Side-chain changes in a minibinder designed against a Robertkochia DinB family protein

The target was a DinB family protein from Robertkochia.

Target sequence: MRTSLLSLLLFIMLSMNSFAQETILQDAFLEKWQHSAQYLLELAARIPDDSLNYRPTERQMSVQEQLLHIRANMLWLGNTYFNPEGMEVPDSKSVPANKAELLDMLEESFTVVNTLVAQANTAALAEKVEFFAGPKTRLQIMNLLQDHVTHHRGQLIVYLNLMNIEPPRYSGW

Starting binder sequence: MSSSDESEFEKQQKKELKHYKKYLKKLYKKLKKGKVSQDDVDHVIDNGEEWLEGVDDDDDETVEDLIKKLR

Structure prediction before any mutation:
């Protein structure tokens, strides 16, 4: 009886450690993802409504185009690679009527992607899937989700500085 | 240098272009079978253009040719 209880407790402890290791990659992504949402929304909130069409050069997207592109990309990657159960996702081509709606749409898209990625387990992350640039693991696509937001946010920080608007404090964690 | 062999970066981009063409051909078949929507197709094209911008496409069947079939 005492030996059986110790074996059960050890089994429970080993099982708990195994589950923690299984989700470490997703947990790290999701914490940073939530901070990325707040960081981008804070940045976007600082841009005046009448400056949404600002672009540094003709070759570059405007502020509004950048934000909609970030949204469309995350919804596409999330829905394509992290939605095996077919959860309904927002239309990636929706056009906001104003800045307030744009920010609501951005926040919604971050929440949707958070839900989709949270459902993936370690085995799903390790699986290679068809990707337009060649086969990738879902883990690589999860990294791309963060990278794409970071890439375009970095450009928008430069836009803010060019418009003489103070960017938010760095919060890339 | 301009007369030297292709960089590893350029070689990778050409591989990615070949994969993209394969992907577009498969997407065309799926679209005709009703297994993907035109919105899904348009989204793939839009993101592919961003990610493969500036890569030379010297093949007889270009990305542009494949996109015309999809739109």
């Amino acid at each position: 009886m005492r030996t059986s209880l110790l074996s059960l407790l050890l089994f429970i402890m080993l099982s708990m450690n195994s589950f923690a290791q299984e989700t470490i990659l997703q947990d790290a992504f999701l914490e940073k993802w939530q901070h990325s949402a707040q960081y981008l929304l804070e940045l976007a909130a600082r841009i005046p409504d009448d400056s949404l069409n600002y672009r540094p050069t003709e070759r570059q997207m405007s502020v509004q185009e950048q934000l909609l592109h970030i949204r469309a990309n995350m919804l596409w990657l999330g829905n394509t690679y992290f939605n095996p159960e077919g959860m309904e996702v927002p239309d990636s081509k929706s056009v906001p009527a104003n800045k307030a709606e744009l920010l609501d749409m951005l926040e919604e898209s971050f929440t949707v992607v958070n839900t989709l990625v949270a459902q993936a387990n370690t085995a799903a992350l390790a699986e290679k899937v068809e990707f337009f640039a060649g086969p990738k693991t879902r883990l690589q696509i999860m990294n791309l989700l963060q990278d794409h937001v970071t890439h375009h946010r970095g450009q928008l920080i430069v836009y803010l500085n060019l418009m003489n608007i103070e960017p938010p404090r760095y919060s890339g964690w | 240098m301009s007369s030297s062999d292709e960089s590893e970066f350029e070689k990778q981009q050409k591989k990615e272009l070949k994969h993209y063409k394969k992907y577009l051909k498969k997407l065309y078949k799926k679209l005709k079978k009703g297994k993907v929507s035109q919105d899904d197709v348009d989204h793939v094209i839009d993101n592919g253009e961003e990610w493969l911008e500036g890569v030379d496409d010297d093949d007889d069947e270009t990305v542009e040719d494949l996109i015309k079939k999809l739109r």

No binding measurements were used here; every structure and every outcome was a computed prediction.

(1) Y23F and E50H were made together in the starting design, and predicted affinity decreased. In binder helix 1, Phe23 lay against target Glu130, Phe131 and Phe132, as Tyr23 had. In helix 2, Glu50 had hydrogen-bonded to target His69 and His152, whereas His50 kept the bond to His152 but only rested against His69. A carboxylate may suit these histidines better than another imidazole does, although the two changes were not separated. The starting design remained the parent.

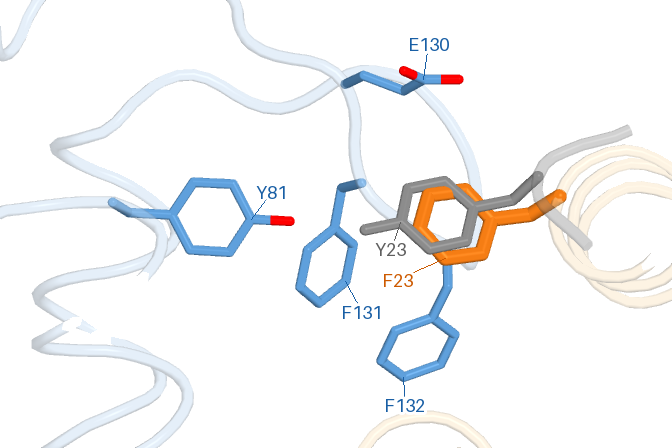
Y23F is shown with target Tyr81, Glu130, Phe131 and Phe132, with the old side chain in gray, the new one in orange and target residues in blue. These views use one predicted model apiece and draw its polar contacts as dashes; the description keeps to bonds found in a majority of the models.

(2) H43V, in binder helix 2, increased predicted affinity. His43 had contacted target Trp76, while Val43 fitted against Ala72, Trp76 and Lys93. A compact nonpolar side chain probably suited this surface, which offers a methyl group, an indole ring and the aliphatic part of a lysine. Binder Asp39 also came into contact with target Lys93, and binder Asp46 formed a salt bridge with it. Binder Trp51 exchanged target Phe131 and Leu144 for Ala133. This variant became the parent.

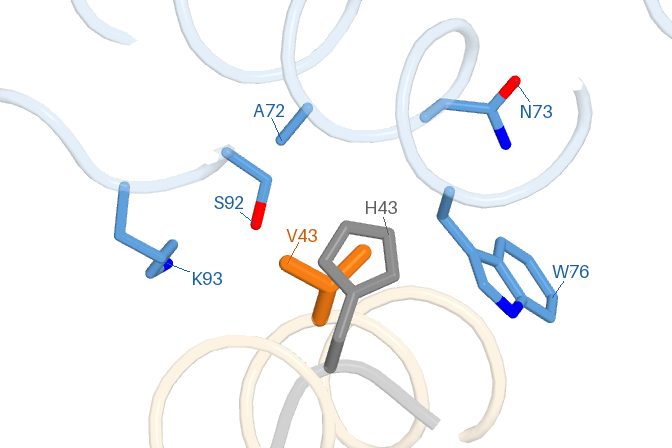
H43V is shown with target Ala72, Asn73, Trp76, Ser92 and Lys93.

(3) The pair H19Y and E53N was computed to be favorable. In helix 1, Tyr19 kept the contacts of His19 with target Ala133 and Gly134 and extended to Pro135. In a binder loop, Glu53 had formed a salt bridge with target Arg59, but Asn53 had no consistent partner. Aromatic rings often stack well on proline, so the tyrosine was a plausible source of the gain, though neither change was tested alone. Both were carried forward.

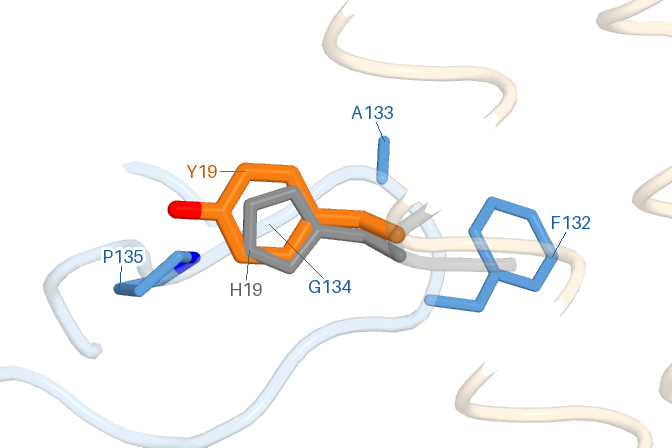
H19Y is shown beside target Phe132, Ala133, Gly134 and Pro135.

(4) Combining D39N with V43N had a strongly negative predicted effect. In helix 2 of the parent, Asp39 lay against target Lys93 and near the like charge of Asp91, while Val43 contacted target Ala72, Trp76 and Lys93. The variant could not be placed reliably on the target, so no new contacts could be assigned. A polar amide may have been a poor substitute for valine on this surface, but the contribution of each change was unresolved. Neither was kept.

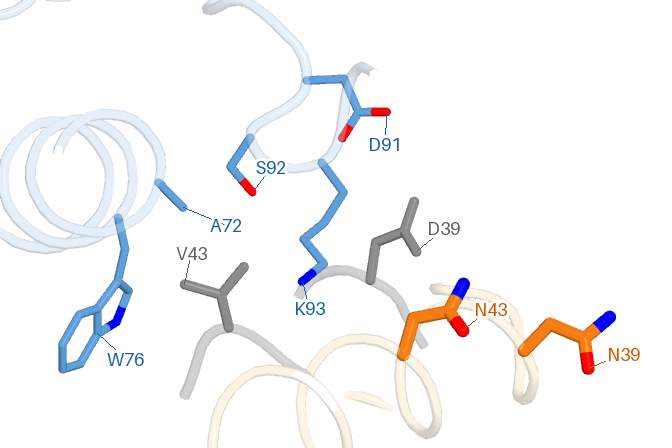
V43N and D39N are shown with the variant superimposed on the parent's pose, near target Ala72, Trp76, Asp91, Ser92 and Lys93.

(5) With K26H and V43Y, predicted affinity decreased sharply. In helix 1, the salt bridge from Lys26 to target Glu130 gave way to a hydrogen bond and close contact from His26. Tyr43 retained target Ala72 and Trp76, lost Lys93 and hydrogen-bonded to Asn73. Meanwhile, binder Asn47 lost its hydrogen bond to target Asn73 and its contact with Trp76, and binder Asp46 lost its salt bridge to target Lys93. The large ring appeared to disturb its neighbors, and the missing charge at position 26 may have added to the cost. The parent was retained.

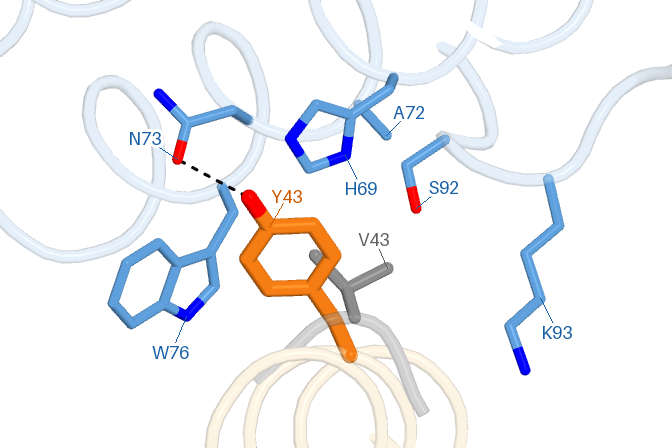
V43Y is shown among target His69, Ala72, Asn73, Trp76, Ser92 and Lys93.

(6) The single change D46W was computed to be unfavorable. Asp46, in helix 2, had paired with target Lys93, whereas Trp46 leaned against target His69. Binder Asp42 took up a salt bridge with the lysine instead. That substitute pairing and the new aromatic contact apparently did not make up for the loss of the carboxylate at position 46, and Asp46 was kept.

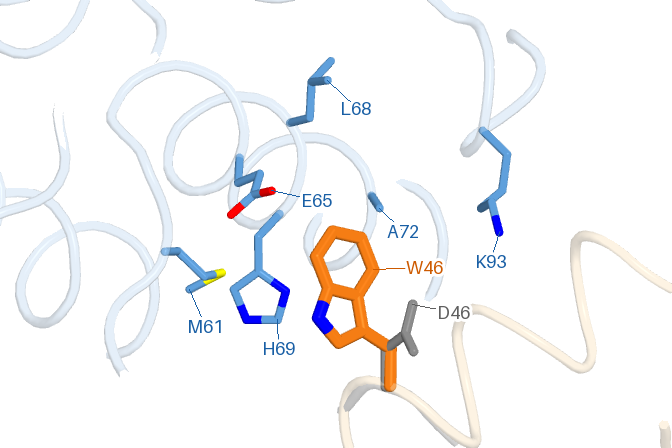
D46W is shown with target Met61, Glu65, Leu68, His69, Ala72 and Lys93.

(7) D39N together with V43F produced a large decrease in predicted affinity. Asn39 stayed against target Lys93 and no longer placed a negative charge near Asp91. Phe43 contacted target Ala72, Asn73 and Trp76 but not Lys93. Binder Asn47 lost its hydrogen bond to target Asn73 and its contact with Phe132, and binder Trp51 parted from target Ala133. The same hydrogen bond had disappeared in variant 5, which suggested that a six-membered ring at position 43 crowded Asn47, one helical turn away. Both variants carried a second change, however. This one was also discarded.

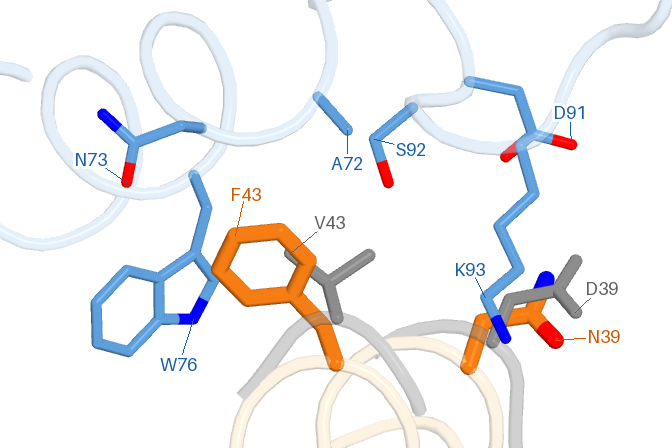
V43F and D39N are shown with target Ala72, Asn73, Trp76, Asp91, Ser92 and Lys93.

(8) For N47Y, in helix 2, the predicted effect was negative. Tyr47 preserved the contacts of Asn47 with target Asn73, Trp76 and Phe132 and also reached His148, but it made no hydrogen bond to Asn73. Binder Val43 also lost contact with target Lys93. A small, well-placed amide thus seemed more useful here than a ring covering more surface, and the parent kept Asn47.

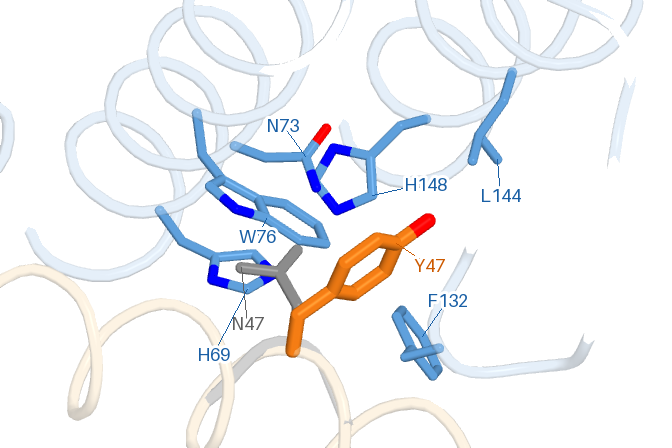
N47Y is shown among target His69, Asn73, Trp76, Phe132, Leu144 and His148.

(9) E16Q and Y20F, both in helix 1, lowered predicted affinity. Glu16 had rested on target Ala133, while Gln16 only grazed Phe132 and Ala133. Like Tyr20, Phe20 lay against target Phe132 and shared a main-chain hydrogen bond with it, an interaction that does not involve the hydroxyl. The looser contact at position 16 may have contributed, but a cost from removing the hydroxyl could not be excluded. Neither change was adopted.

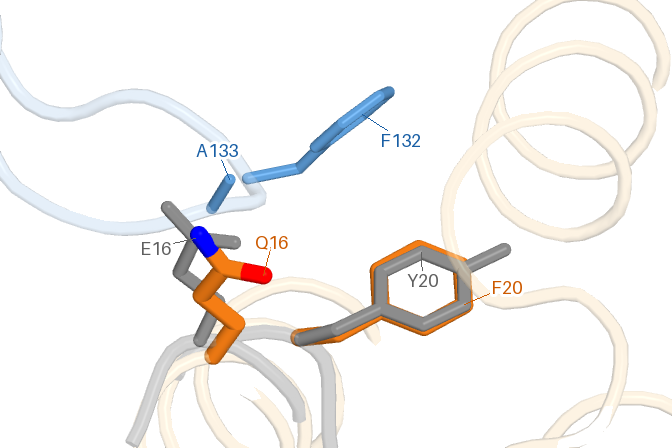
Y20F and E16Q are shown beside target Phe132 and Ala133.

(10) When D39N was paired with W51M, predicted affinity increased. Asn39 replaced a likely repulsion from target Asp91 with a hydrogen bond and remained against Lys93. Further along helix 2, Trp51 had contacted target Phe132 and Ala133, whereas Met51 contacted Phe132 and His148. Binder Val44 and Leu52 also closed onto target Phe132, perhaps because the slimmer, flexible methionine left them room. Either change or both could have been responsible. D39N had also been present in variants 4 and 7, where the replacement of Val43 may have masked any benefit. This variant became the parent.

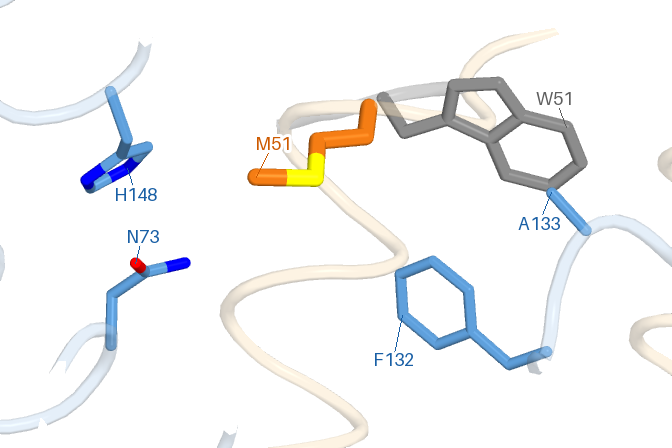
W51M is shown with target Asn73, Phe132, Ala133 and His148.

(11) The combination of D40H and V43N was computed to be highly unfavorable. Asp40, in helix 2, had made no persistent target contact, and His40 merely brushed target Trp76 and Thr80. Asn43 stayed on target Trp76 and hydrogen-bonded to Ser92 and Lys93, but lacked the valine's snug fit against Ala72 and Lys93. Binder Val44 lost target Phe132, and binder Met51 lost target His148. A new contact from binder Tyr23 to target Phe131 and a hydrogen bond from binder Asn39 to target Ser92 apparently did not offset the lost packing. The parent was unchanged.

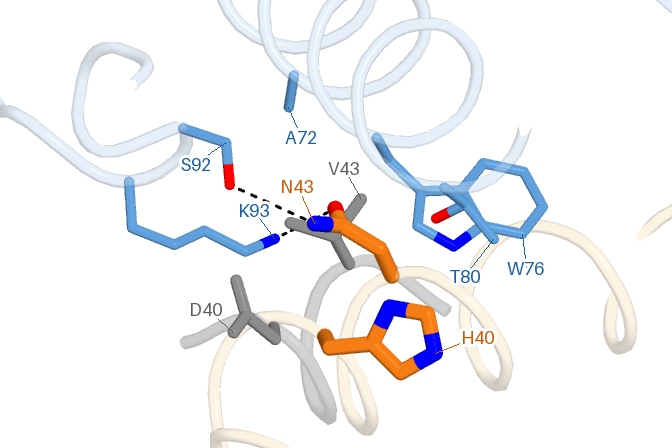
V43N and D40H are shown with target Ala72, Trp76, Thr80, Ser92 and Lys93.

(12) Y20F on its own decreased predicted affinity. Phe20 again kept the tyrosine's packing and main-chain hydrogen bond with target Phe132, so its own contacts did not explain the result. Elsewhere, binder Val44 and Leu52 drew away from target Phe132, and binder Met51 from target His148. The hydroxyl may have helped indirectly to hold these side chains in place. The result also indicated that the decrease in variant 9 need not have come from E16Q. Tyr20 was retained.

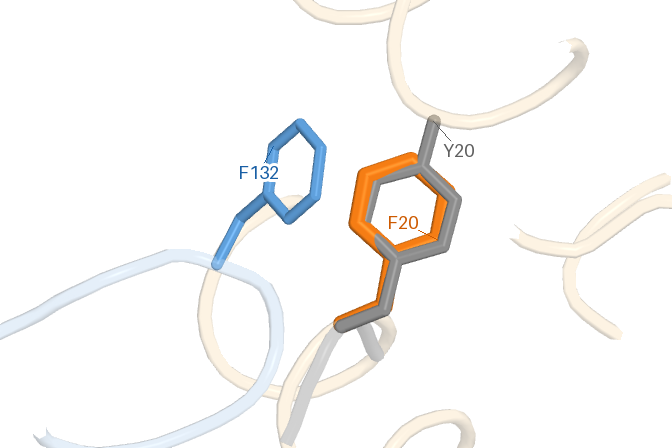
Y20F is shown next to target Phe132.

(13) The predicted effect of V43N with D46E was negative. Asn43 again traded the valine's fit against target Ala72 and Lys93 for hydrogen bonds to Ser92 and Lys93. The longer Glu46 preserved the salt bridge to target Lys93 and also touched and hydrogen-bonded to His69. Binder Tyr23 gained target Phe131, but binder Lys26, Val44 and Asn47 lost close packing with target Glu130, Phe132 and Asn73, respectively. Added polar contacts again seemed not to repay lost packing, although the effect of D46E alone remained unknown. Both changes were dropped.

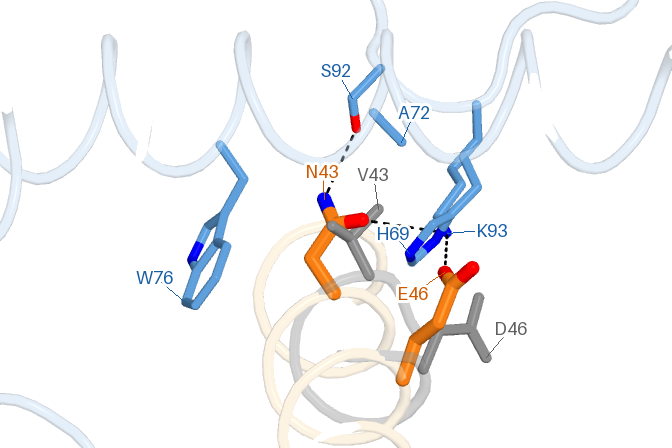
V43N and D46E are shown with target His69, Ala72, Trp76, Ser92 and Lys93.

(14) L52F, in the binder loop after helix 2, was computed to be unfavorable. Leu52 had nestled against target Phe132 and Ala133, but Phe52 made no lasting contact with the target. Binder Glu50 lost a hydrogen bond to target His148, and binder Met51 shifted from that histidine to target Ala133. The rigid ring probably could not occupy the space that the branched leucine had filled. Leu52 stayed in the parent.

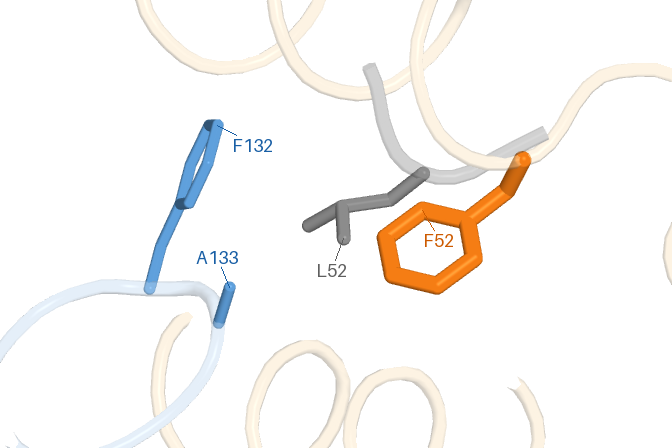
L52F is shown with target Phe132 and Ala133.

(15) With V43N as the only change, predicted affinity decreased. Asn43 contacted target Trp76 and hydrogen-bonded to Ser92 and Lys93, giving up the valine's packing against Ala72 and Lys93. Binder Tyr23 gained target Phe131, while binder Val44 and Met51 lost target Phe132 and His148, respectively. This variant isolated a cost of V43N and supported the inference that nonpolar fit mattered more here than hydrogen bonding. The decrease was smaller than in variant 11, suggesting that D40H had added a penalty there. Val43 was kept.

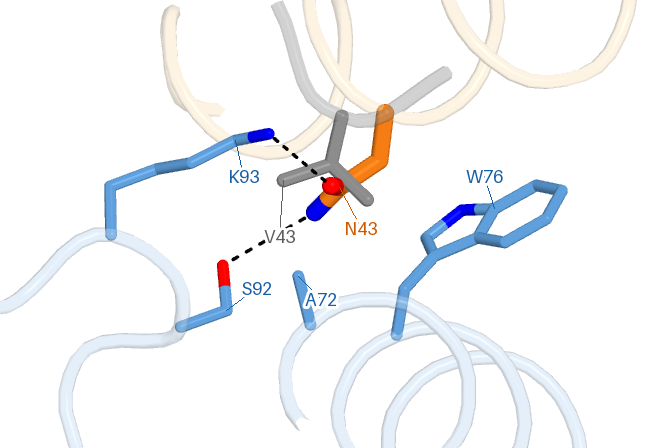
V43N is shown with target Ala72, Trp76, Ser92 and Lys93.

(16) N39Q and G48L, both in helix 2, had a negative predicted effect. Asn39 had hydrogen-bonded to target Asp91 and lain against Lys93, whereas the longer Gln39 found no stable partner. Gly48 had only skimmed target Phe132, and Leu48 made fuller contact with both Trp76 and Phe132. However, binder Val43 lost target Ala72, binder Val44 lost target Trp76, and binder Tyr20 replaced Glu16 against target Ala133. The lost hydrogen bond, crowding by the leucine or both may have accounted for the result. Neither change was carried forward.

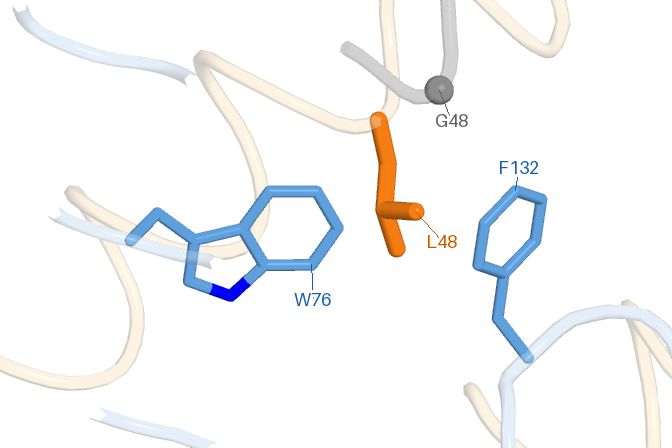
G48L is shown with target Trp76 and Phe132.

The best design overall was variant 10, which carried H19Y, D39N, H43V, W51M and E53N. Its predicted affinity was much higher than that of the starting design, and its interface was modelled with confidence.

Final binder sequence: MSSSDESEFEKQQKKELKYYKKYLKKLYKKLKKGKVSQNDVDVVIDNGEEMLNGVDDDDDETVEDLIKKLR

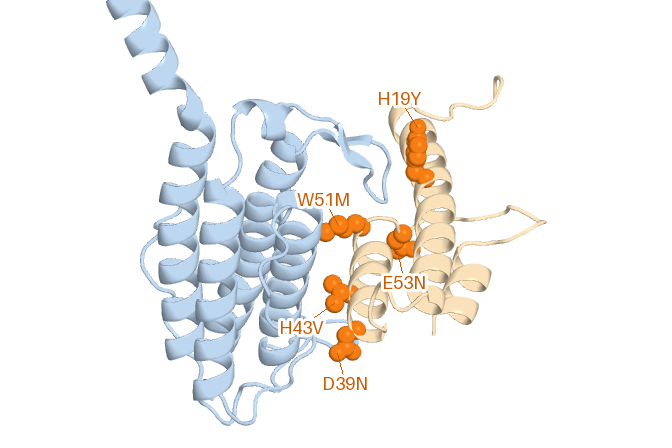
The whole final complex is shown with the target in pale blue, the binder in pale orange and the side chains that differ from the start as orange spheres.

The predictions favored a binder that surrounded target Phe132, using Tyr20 from helix 1, Val44, Asn47 and Met51 from helix 2, and Leu52 from the following loop. Tyrosine was preferred to phenylalanine at position 20, as was leucine at position 52. Against target Ala72, Trp76 and Lys93, they favored a small nonpolar residue at binder position 43, with an asparagine at position 47 to hydrogen-bond to target Asn73. Complementary polar groups completed the interface: binder Lys26 with target Glu130, binder Asp46 with target Lys93, and binder Glu50 with target His69, His148 and His152. A tyrosine at position 19 reaching target Pro135, a short neutral amide at 39 beside target Asp91 and a flexible methionine at 51 were also favored, although the evidence at these positions, as at 26 and 50, came only from paired changes.

The predictions disfavored asparagine or aromatic rings at binder position 43, and large rings in place of Asp46, Asn47 or Leu52. Extra contacts generally did not raise predicted affinity when they came at the expense of existing polar pairings or the close fit around target Trp76 and Phe132.